The target is chloramphenicol 3-O phosphotransferase from Eubacteriales.

Target sequence: MQRGKIIFLNGVSSSGKTTLAKTLQARLPEPYYWLSVDTFMDMTPEKHMSNDDDEVIKTISAMYRTIKVFSDMGLNTVVDDVFSVSQELLDECVEILHEYPVLFVHVTCPLEELQRREKERGDRTIGQAEEQLSILLPLDNTYDVTVDTHNDTIEKCADKIIELLDCHNNYTAFKILWKQRNK

Starting minibinder sequence: GKSYIERFRLWENAIYRIRRRIRILKREAERSSDEEEIEELEEAIKDLISILQDPAFTDMYLKQ

Predicted complex (target, then binder):
């Protein structure tokens, strides 16, 4: 059974990754299941949500294992995540998925535009994207492709990703990250 | 005290909880046909959004 493809979108809050994920689902001829951190966090009953980082980390770890299950069953996924805020979570994800067909996508947007989107949307915390970036920028990450949701349309960002899906040589970032972390 | 990384994660959890509550209230308002209930739900949503946008909320976690 051929493993399902994984489009892994990593982008800070307000970067447009959810819109991009939905655009990809709509345009790809085969089904891609949307998995997002928010969906997994929502499984926890509200009264049991904790300030304890261990519960949050376990929930996100479960999502990474679910991606593996889908791929082993031949089901494609588009993953909507911001684990760039934690090196430990990225390291675990790479450990679980480095032998899987992961296209690792950096979803970017200029800071001034992120700040404008935060203000316009109303239900956002101003400054969240900037704080996520301050944690991300010191990290040494490799990506298969980078898209910019301000300087390109969402449709063009999707085109860049779709163009890479049919060639297995484009699925290299997680293999590189795994080798770097095992040396 | 708590390290910056710990405070950052607590802050993000608080943001997530408030935004989840907003989503729940929006869904309840969409399902309701009672105008008084809808107004109460929309007022609660506005209050939660005001918390997310208040600099004091962020400062409580990320300032020392």
């Amino acid at each position: 059974m051929q493993r399902g493809k994984i489009i892994f979108l990593n982008g800070v809050s307000s970067s447009g990754k959810t819109t991009l994920a939905k655009t990809l689902q709509a345009r790809l001829p085969e089904p891609y299941y949307w998995l997002s951190v928010d969906t997994f966090m929502d499984m926890t009953p509200e009264k049991h949500m904790s300030n304890d980082d261990d519960e949050v980390i376990k929930t996100i770890s479960a999502m990474y294992r679910t991606i593996k299950v889908f791929s082993d069953m031949g089901l494609n996924t588009v993953v909507d995540d911001v684990f760039s805020v934690s090196q430990e979570l990225l390291d675990e994800c790479v450990e679980i998925l480095h032998e899987y067909p992961v296209l690792f996508v950096h979803v970017t947007c200029p800071l001034e535009e992120l700040q404008r989107r935060e203000k316009e949307r109303g239900d956002r915390t101003i400054g969240q994207a900037e704080e996520q970036l301050s944690i991300l920028l010191p990290l040494d990450n490799t990506y298969d492709v980078t898209v910019d949701t301000h300087n390109d349309t969402i449709e063009k960002c999707a085109d860049k990703i779709i163009e890479l899906l049919d060639c297995h040589n484009n699925y290299t970032a997680f293999k590189i990250l795994w080798k770097q972390r095992n040396k | 005290g708590k390290s910056y990384i710990e405070r950052f994660r607590l802050w993000e959890n608080a943001i997530y909880r408030i935004r989840r509550r907003i989503r729940i209230l929006k869904r309840e308002a969409e399902r309701s046909s009672d105008e008084e209930e809808i107004e109460e739900l929309e007022e609660a949503i506005k209050d939660l959004i005001s918390i997310l946008q208040d600099p004091a909320f962020t400062d409580m976690y990320l300032k020392q």

All structures and outcomes below are computed by a model, and none has been tested in the laboratory.

## Variant 1

E12Y+N13G+I15R is predicted to bind far worse than the starting design, which remains the baseline. In the starting binder's first helix, Glu12 hydrogen bonds to target Gln128 and Gln132, Ile15 rests against target Thr125 and Gln128, and Asn13 grazes target Asp53 and Val56. The variant cannot be placed reliably on the target. Lost hydrogen bonds, a charge in place of a nonpolar contact and a helix-weakening glycine could all contribute.

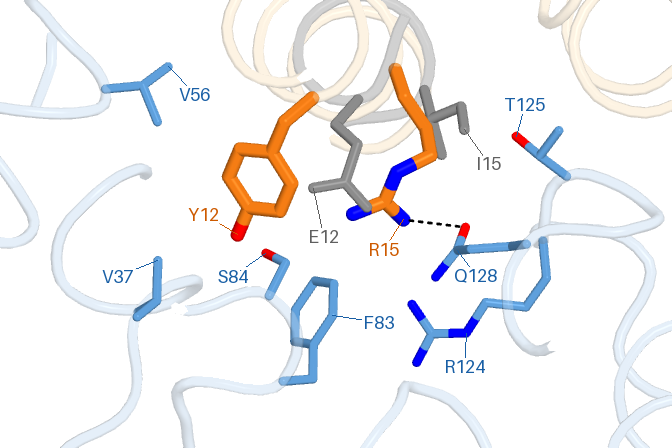
E12Y and I15R are shown with target Val37, Ser84, Thr125 and Gln128, with old side chains in gray, new ones in orange and target residues in blue. These views use one predicted model apiece and draw its polar contacts as dashes; a bond that most other predictions lack is treated as absent in the text.

## Variant 2

R17Y+R20N strongly underperforms the baseline in silico and is dropped. Both first-helix arginines originally lie against target Met49, and Arg20 also forms a salt bridge with target Asp42 and a hydrogen bond to the Thr44 backbone. No dependable binding mode emerges, possibly because neither replacement offers a positive charge to this acidic surface.

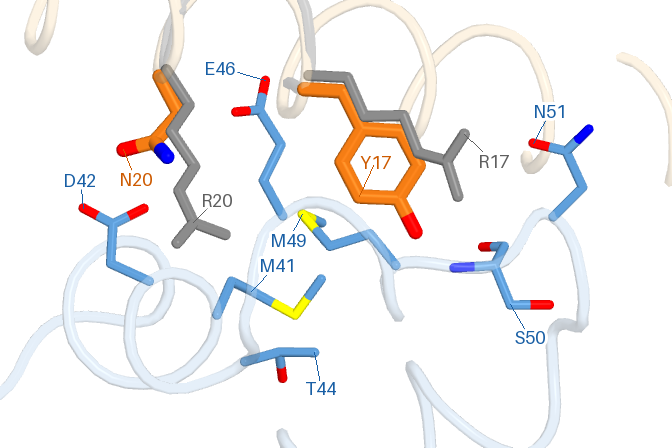
R20N and R17Y are overlaid on the earlier design's pose, near target Asp42, Thr44, Glu46 and Met49.

## Variant 3

R19Q+R21A+I24E is expected to be a much weaker binder, so the baseline stands. Binder Arg19 donates a hydrogen bond to the backbone of target Asp123, while binder Arg21 pairs with target Glu46, which Ile24 brushes. The variant's position on the target is uncertain. Removing two positive charges and adding a negative one near Glu46 plausibly makes the surfaces less complementary.

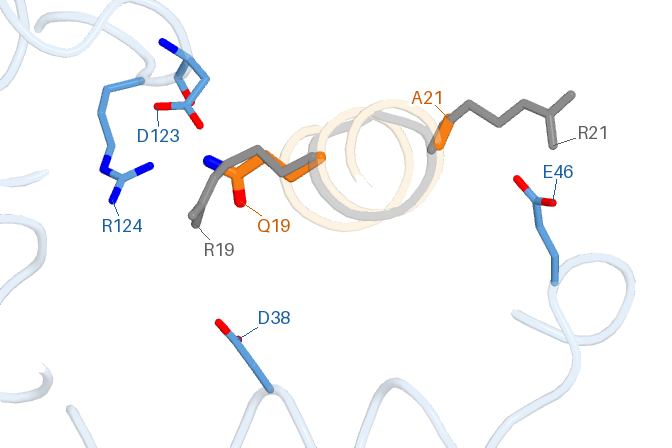
R19Q and R21A are overlaid on the earlier design's pose, with target Asp38, Glu46, Asp123 and Arg124.

## Variant 4

N13I is predicted to bind better and becomes the baseline. Where the binder's asparagine only skims target Asp53 and Val56, isoleucine settles against both and against Asn51. Binder Arg19 also comes into contact with target Arg124. The branched, nonpolar side chain probably fills the space beside Val56 more effectively.

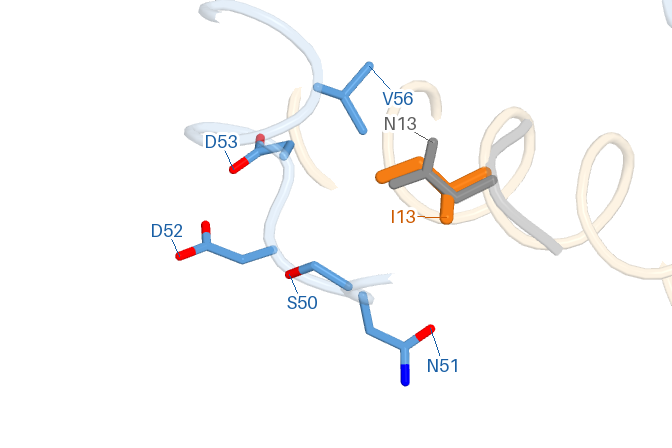
N13I is shown with target Asn51, Asp53 and Val56.

## Variant 5

With I13N+I49K, the design is predicted to bind far worse, and neither mutation is kept. The restored Asn13 hydrogen bonds to the backbone of target Asn51 but gives up the isoleucine's packing. In the binder's second helix, Lys49 retains the contact with target Gly122 but not Asp123, and Gln53 loses its hydrogen bond to the Gly122 backbone. Undoing N13I likely explains at least part of the decline.

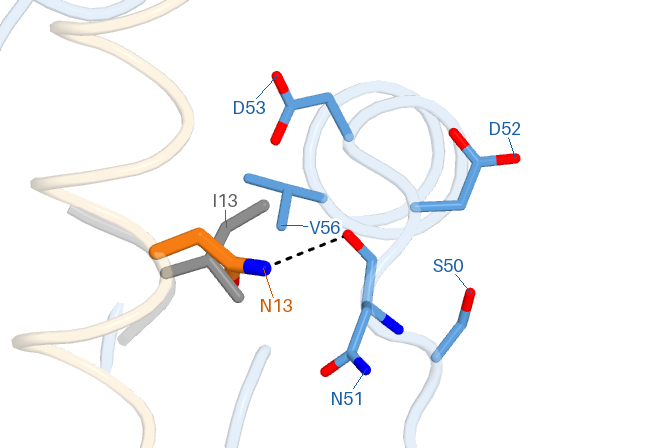
I13N is shown beside target Asn51, Asp53 and Val56.

## Variant 6

Y4H performs about as well as the baseline in silico and is not adopted. Near the binder's N-terminus, histidine preserves the tyrosine's hydrogen bond to target Glu131 while losing its contact with Ile135. That nonpolar contact therefore seems dispensable.

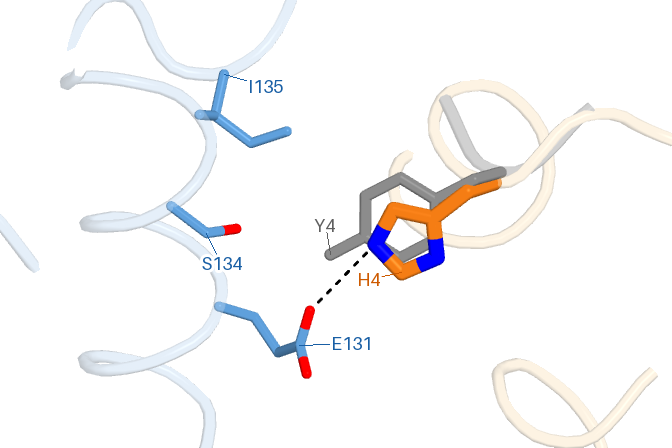
Y4H is shown with target Glu131, Ser134 and Ile135.

## Variant 7

R17L+R19K+Q53N is expected to be a far weaker binder and is discarded. Leu17 cannot make the arginine's hydrogen bond to the backbone of target Met49 and scarcely reaches that residue. Lys19 hydrogen bonds to target Gln128 in place of the Asp123 backbone, while remaining near the like charge of Arg124. Asn53 keeps the bond to the target Gly122 backbone but loses the packing there. Binder Arg9 also loses its salt bridge to target Asp53, and new polar contacts elsewhere evidently do not compensate.

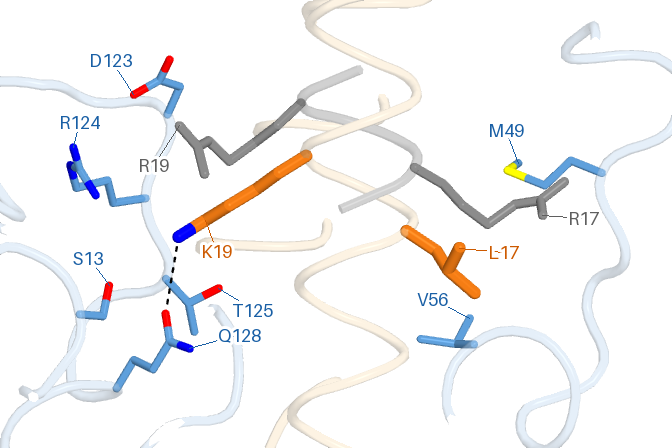
R19K and R17L are shown with target Met49, Val56, Asp123, Arg124 and Gln128.

## Variant 8

A14E leaves predicted binding essentially unchanged, and the baseline keeps alanine. Binder Ala14 has no persistent contact with the target, and glutamate only brushes target Asn51, consistent with a position at the margin of the interface.

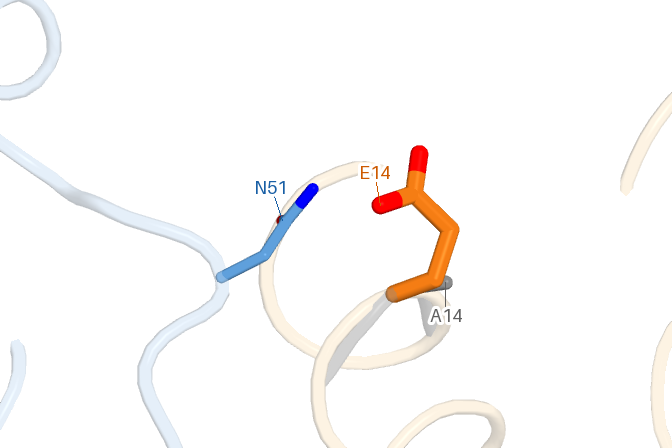
A14E is shown next to target Asn51.

## Variant 9

F8H+R19Q+R23N underperforms by a wide margin in silico and is set aside. His8 meets the same target residues as phenylalanine: Glu131, Gln132 and Ile135. Gln19, however, loses the hydrogen bond to the target Asp123 backbone, and Asn23 loses the salt bridge to target Asp42. The contacts point toward the missing arginines, although a more polar ring beside Ile135 may also carry a cost.

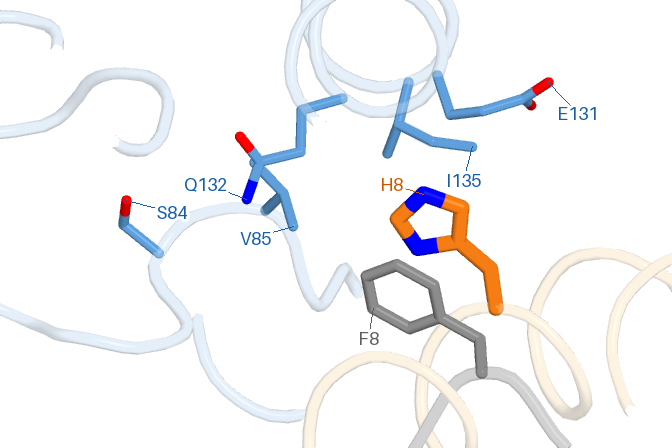
F8H is shown with target Val85, Glu131, Gln132 and Ile135.

## Variant 10

I13N+R17M is predicted to bind much worse, leaving the baseline in place. The binder gives up the Ile13 packing around target Val56 and the Arg17 hydrogen bond to the target Met49 backbone, and no trustworthy complex is obtained. Because this sequence is simply the starting design with R17M, the result suggests that Arg17 helps to position the helix.

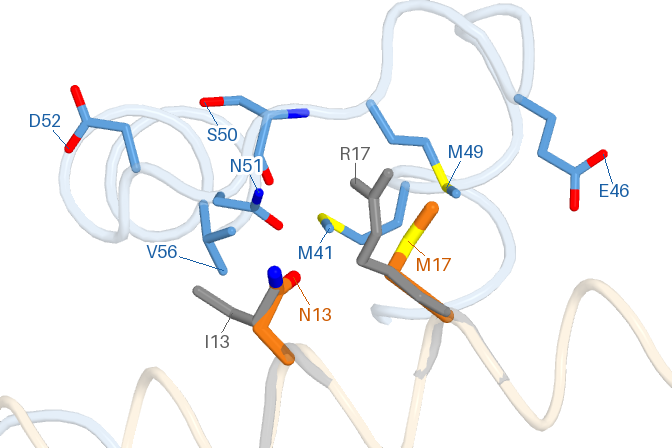
I13N and R17M are overlaid on the earlier design's pose, near target Met49, Asn51 and Val56.

## Variant 11

R21N+R23H is expected to be a substantially weaker binder and is not retained. The binder's Arg21 and Arg23 form salt bridges with target Glu46 and Asp42, respectively. Asn21 makes only glancing contact with Glu46, and His23 with target Asp123. Shorter, largely uncharged side chains appear poorly suited to these carboxylates, though the two effects cannot be separated.

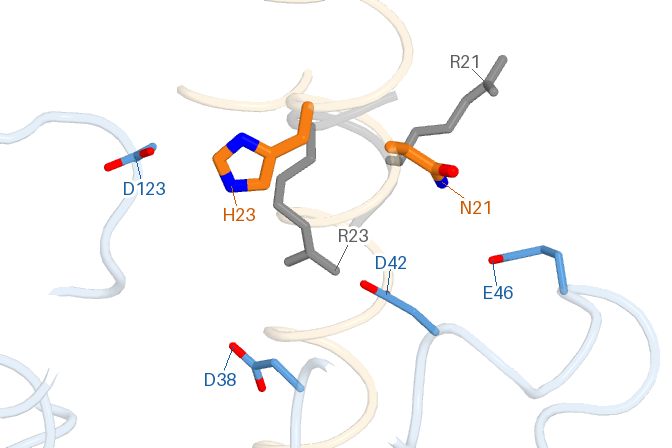
R23H and R21N are shown with target Asp38, Asp42, Glu46 and Asp123.

## Variant 12

I24N+A44E+I49K outperforms the baseline in silico, and all three mutations are carried forward. Asn24 hydrogen bonds to target Glu46, where isoleucine offered only packing. In the binder's second helix, Glu44 stays clear of the target, as alanine did, and Lys49 keeps the contacts with target Gly122 and Asp123. Binder Gln53 trades its hydrogen bond to the Gly122 backbone for bonds to the backbones of target Glu118 and Lys119, and also meets Ile126. No single mutation can be credited, but Lys49 is evidently acceptable here, which points to I13N as the main liability in variant 5.

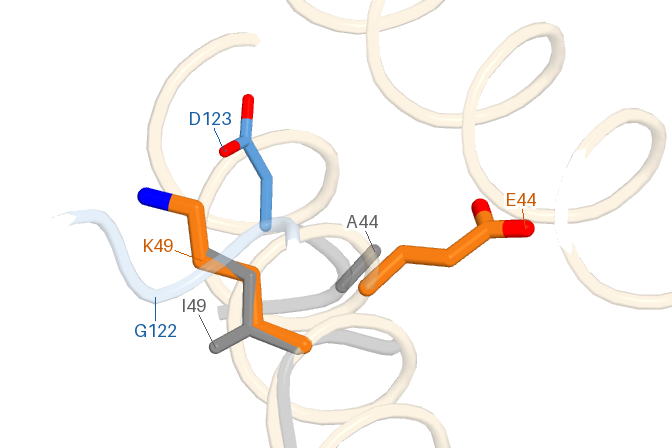
I49K and A44E are shown with target Gly122 and Asp123.

## Variant 13

F57S+T58M is predicted to bind far worse than the new baseline and is dropped. In the binder's third helix, Phe57 lies against target Thr125, whereas serine makes no lasting contact. Met58, like threonine, only skims Thr125. Binder Arg19 also loses its hold on target Asp123 and Arg124, so the aromatic ring may help to seat the binder against this loop.

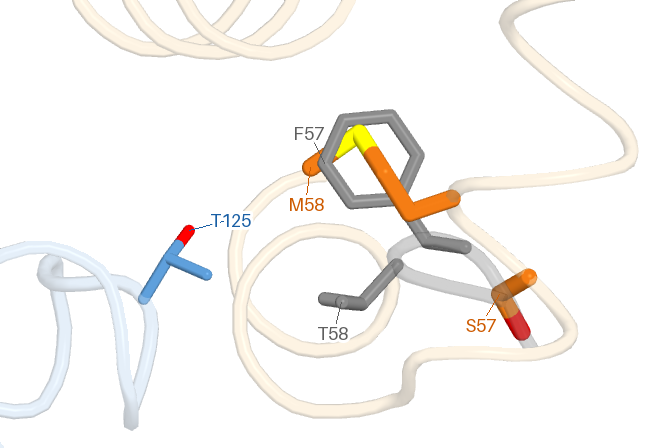
T58M and F57S are shown near target Thr125, with the old binder overlaid on the new pose.

## Variant 14

For W11Y+N24I, predicted binding is about the same, and the baseline is retained. Binder Trp11 spans target Thr125, Gln128 and Glu131, while tyrosine contacts only Thr125 but adds a hydrogen bond to it. Ile24 exchanges the hydrogen bond to target Glu46 for packing, and binder Arg19 and Arg23 gain salt bridges to target Asp38. Either both mutations are tolerated or their effects cancel.

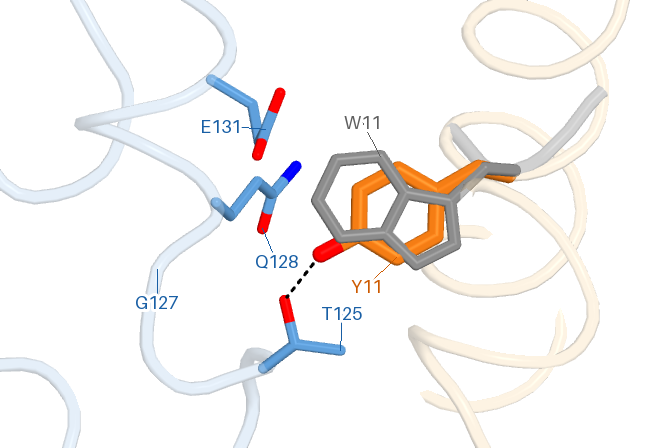
W11Y is shown with target Thr125, Gln128 and Glu131.

## Variant 15

F8M+R9K is expected to be a stronger binder and becomes the baseline. Met8 keeps the phenylalanine's contacts with target Glu131, Gln132 and Ile135, but not Val85. Lys9 stays against Val85 and gives up the salt bridge to target Asp53. These losses do not explain the gain, which may come from a reseating of the helix. Binder Glu12 now meets target Val85, Ile13 shifts from target Asn51 and Asp53 toward Ile57, and Tyr16 moves from target Asp38 to Val37, each finding a nonpolar neighbor.

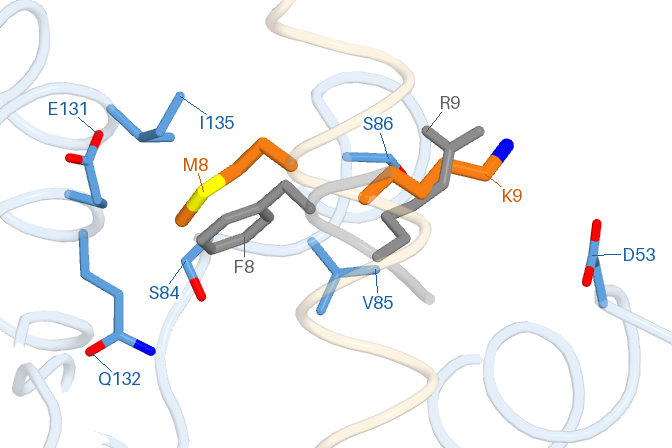
F8M and R9K are shown with target Asp53, Val85, Glu131, Gln132 and Ile135.

## Variant 16

L10R+R21K+L62Q falls far below the baseline in silico and is discarded. Arg10, like leucine, hardly reaches target Asp53, and Lys21 preserves the contact with target Glu46. Near the binder's C-terminus, Gln62 loses most of the leucine's contact with target Glu131. Binder Met8 also withdraws from target Gln132 and Ile135, suggesting that this end of the interface loosens.

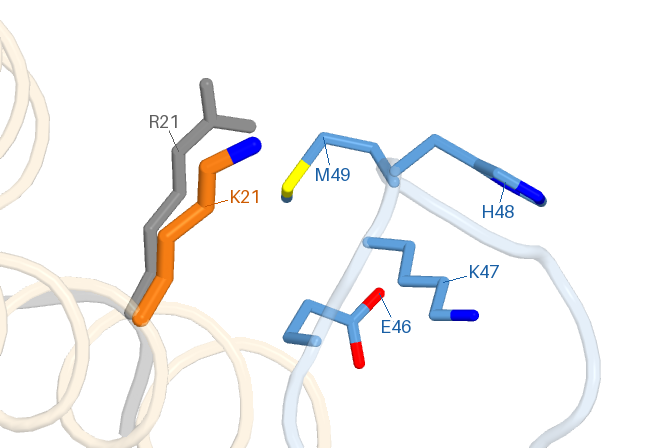
R21K is shown with target Glu46, Lys47, His48 and Met49.

## Variant 17

E12Y alone is predicted to bind far worse, so glutamate stays. Binder Glu12 hydrogen bonds to target Ser84, Gln128 and Gln132. Tyrosine still lies against target Val85 and Gln132 but makes none of these bonds, and binder Ile13 and Tyr16 lose their contacts with target Ile57 and Val37. A carboxylate probably suits this cluster of donors much better than a bulky ring, which may also bear on variant 1.

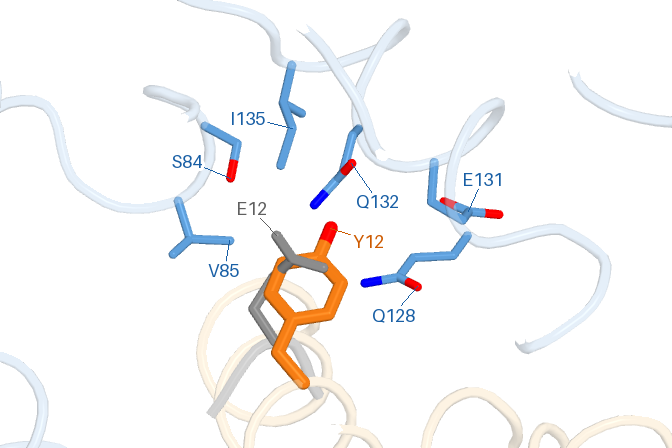
E12Y is shown with target Ser84, Val85, Gln128 and Gln132.

## Variant 18

R21K on its own is expected to bind about as well as the baseline and is not adopted. The binder's lysine keeps the positive charge and lies against target Glu46, as arginine does. The decline in variant 16 therefore probably stems from L10R, L62Q or both.

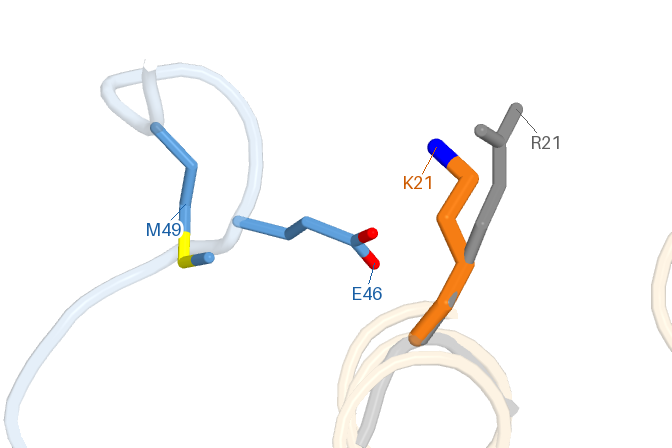
R21K is shown with target Glu46 and Met49.

## Final design and target preferences

The best design is variant 15, which carries F8M+R9K+N13I+I24N+A44E+I49K. It is predicted to bind far better than the starting design, and its interface is modelled with confidence.

Final sequence: GKSYIERMKLWEIAIYRIRRRIRNLKREAERSSDEEEIEELEEEIKDLKSILQDPAFTDMYLKQ

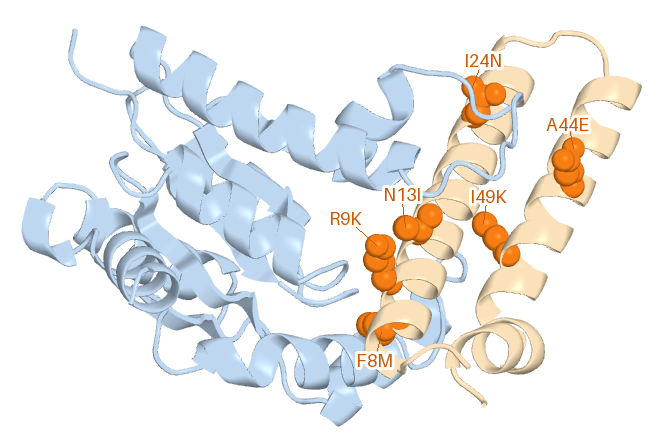
The final complex is shown with the target in pale blue, the binder in pale orange and the side chains that differ from the start as orange spheres.

The predictions favor a binder whose first helix carries most of the interface. The clearest preferences, each tested by a single mutation, are at positions 12 and 13. Glutamate at 12 hydrogen bonds to target Ser84, Gln128 and Gln132, and isoleucine at 13 sits against target Val56 and Ile57. Around them, binder Met8, Trp11, Ile15 and Tyr16 cover target Ile135, Gln128, Thr125 and Val37.

Further along the helix, the predictions favor long, positively charged side chains facing the target's acidic surface. In the final model, binder Arg17 and Arg20 pair with target Glu55, Arg19 with Asp38, Arg23 with Asp38 and Asp42, and Arg27 with Asp42. Every variant that replaces arginine 17, 19, 20 or 23 is predicted to bind far worse, although each also carries other mutations. Binder Lys49, Leu52 and Gln53 add contacts along the target loop from Gly122 to Ile126.

There appears to be room for histidine at binder position 4, glutamate at 14 and lysine at 21. The predictions argue against tyrosine at 12, asparagine at 13 and stripping the helix of its arginines. More tentatively, since these were changed only in combination, they also discourage polar replacements for binder Phe57 and Leu62.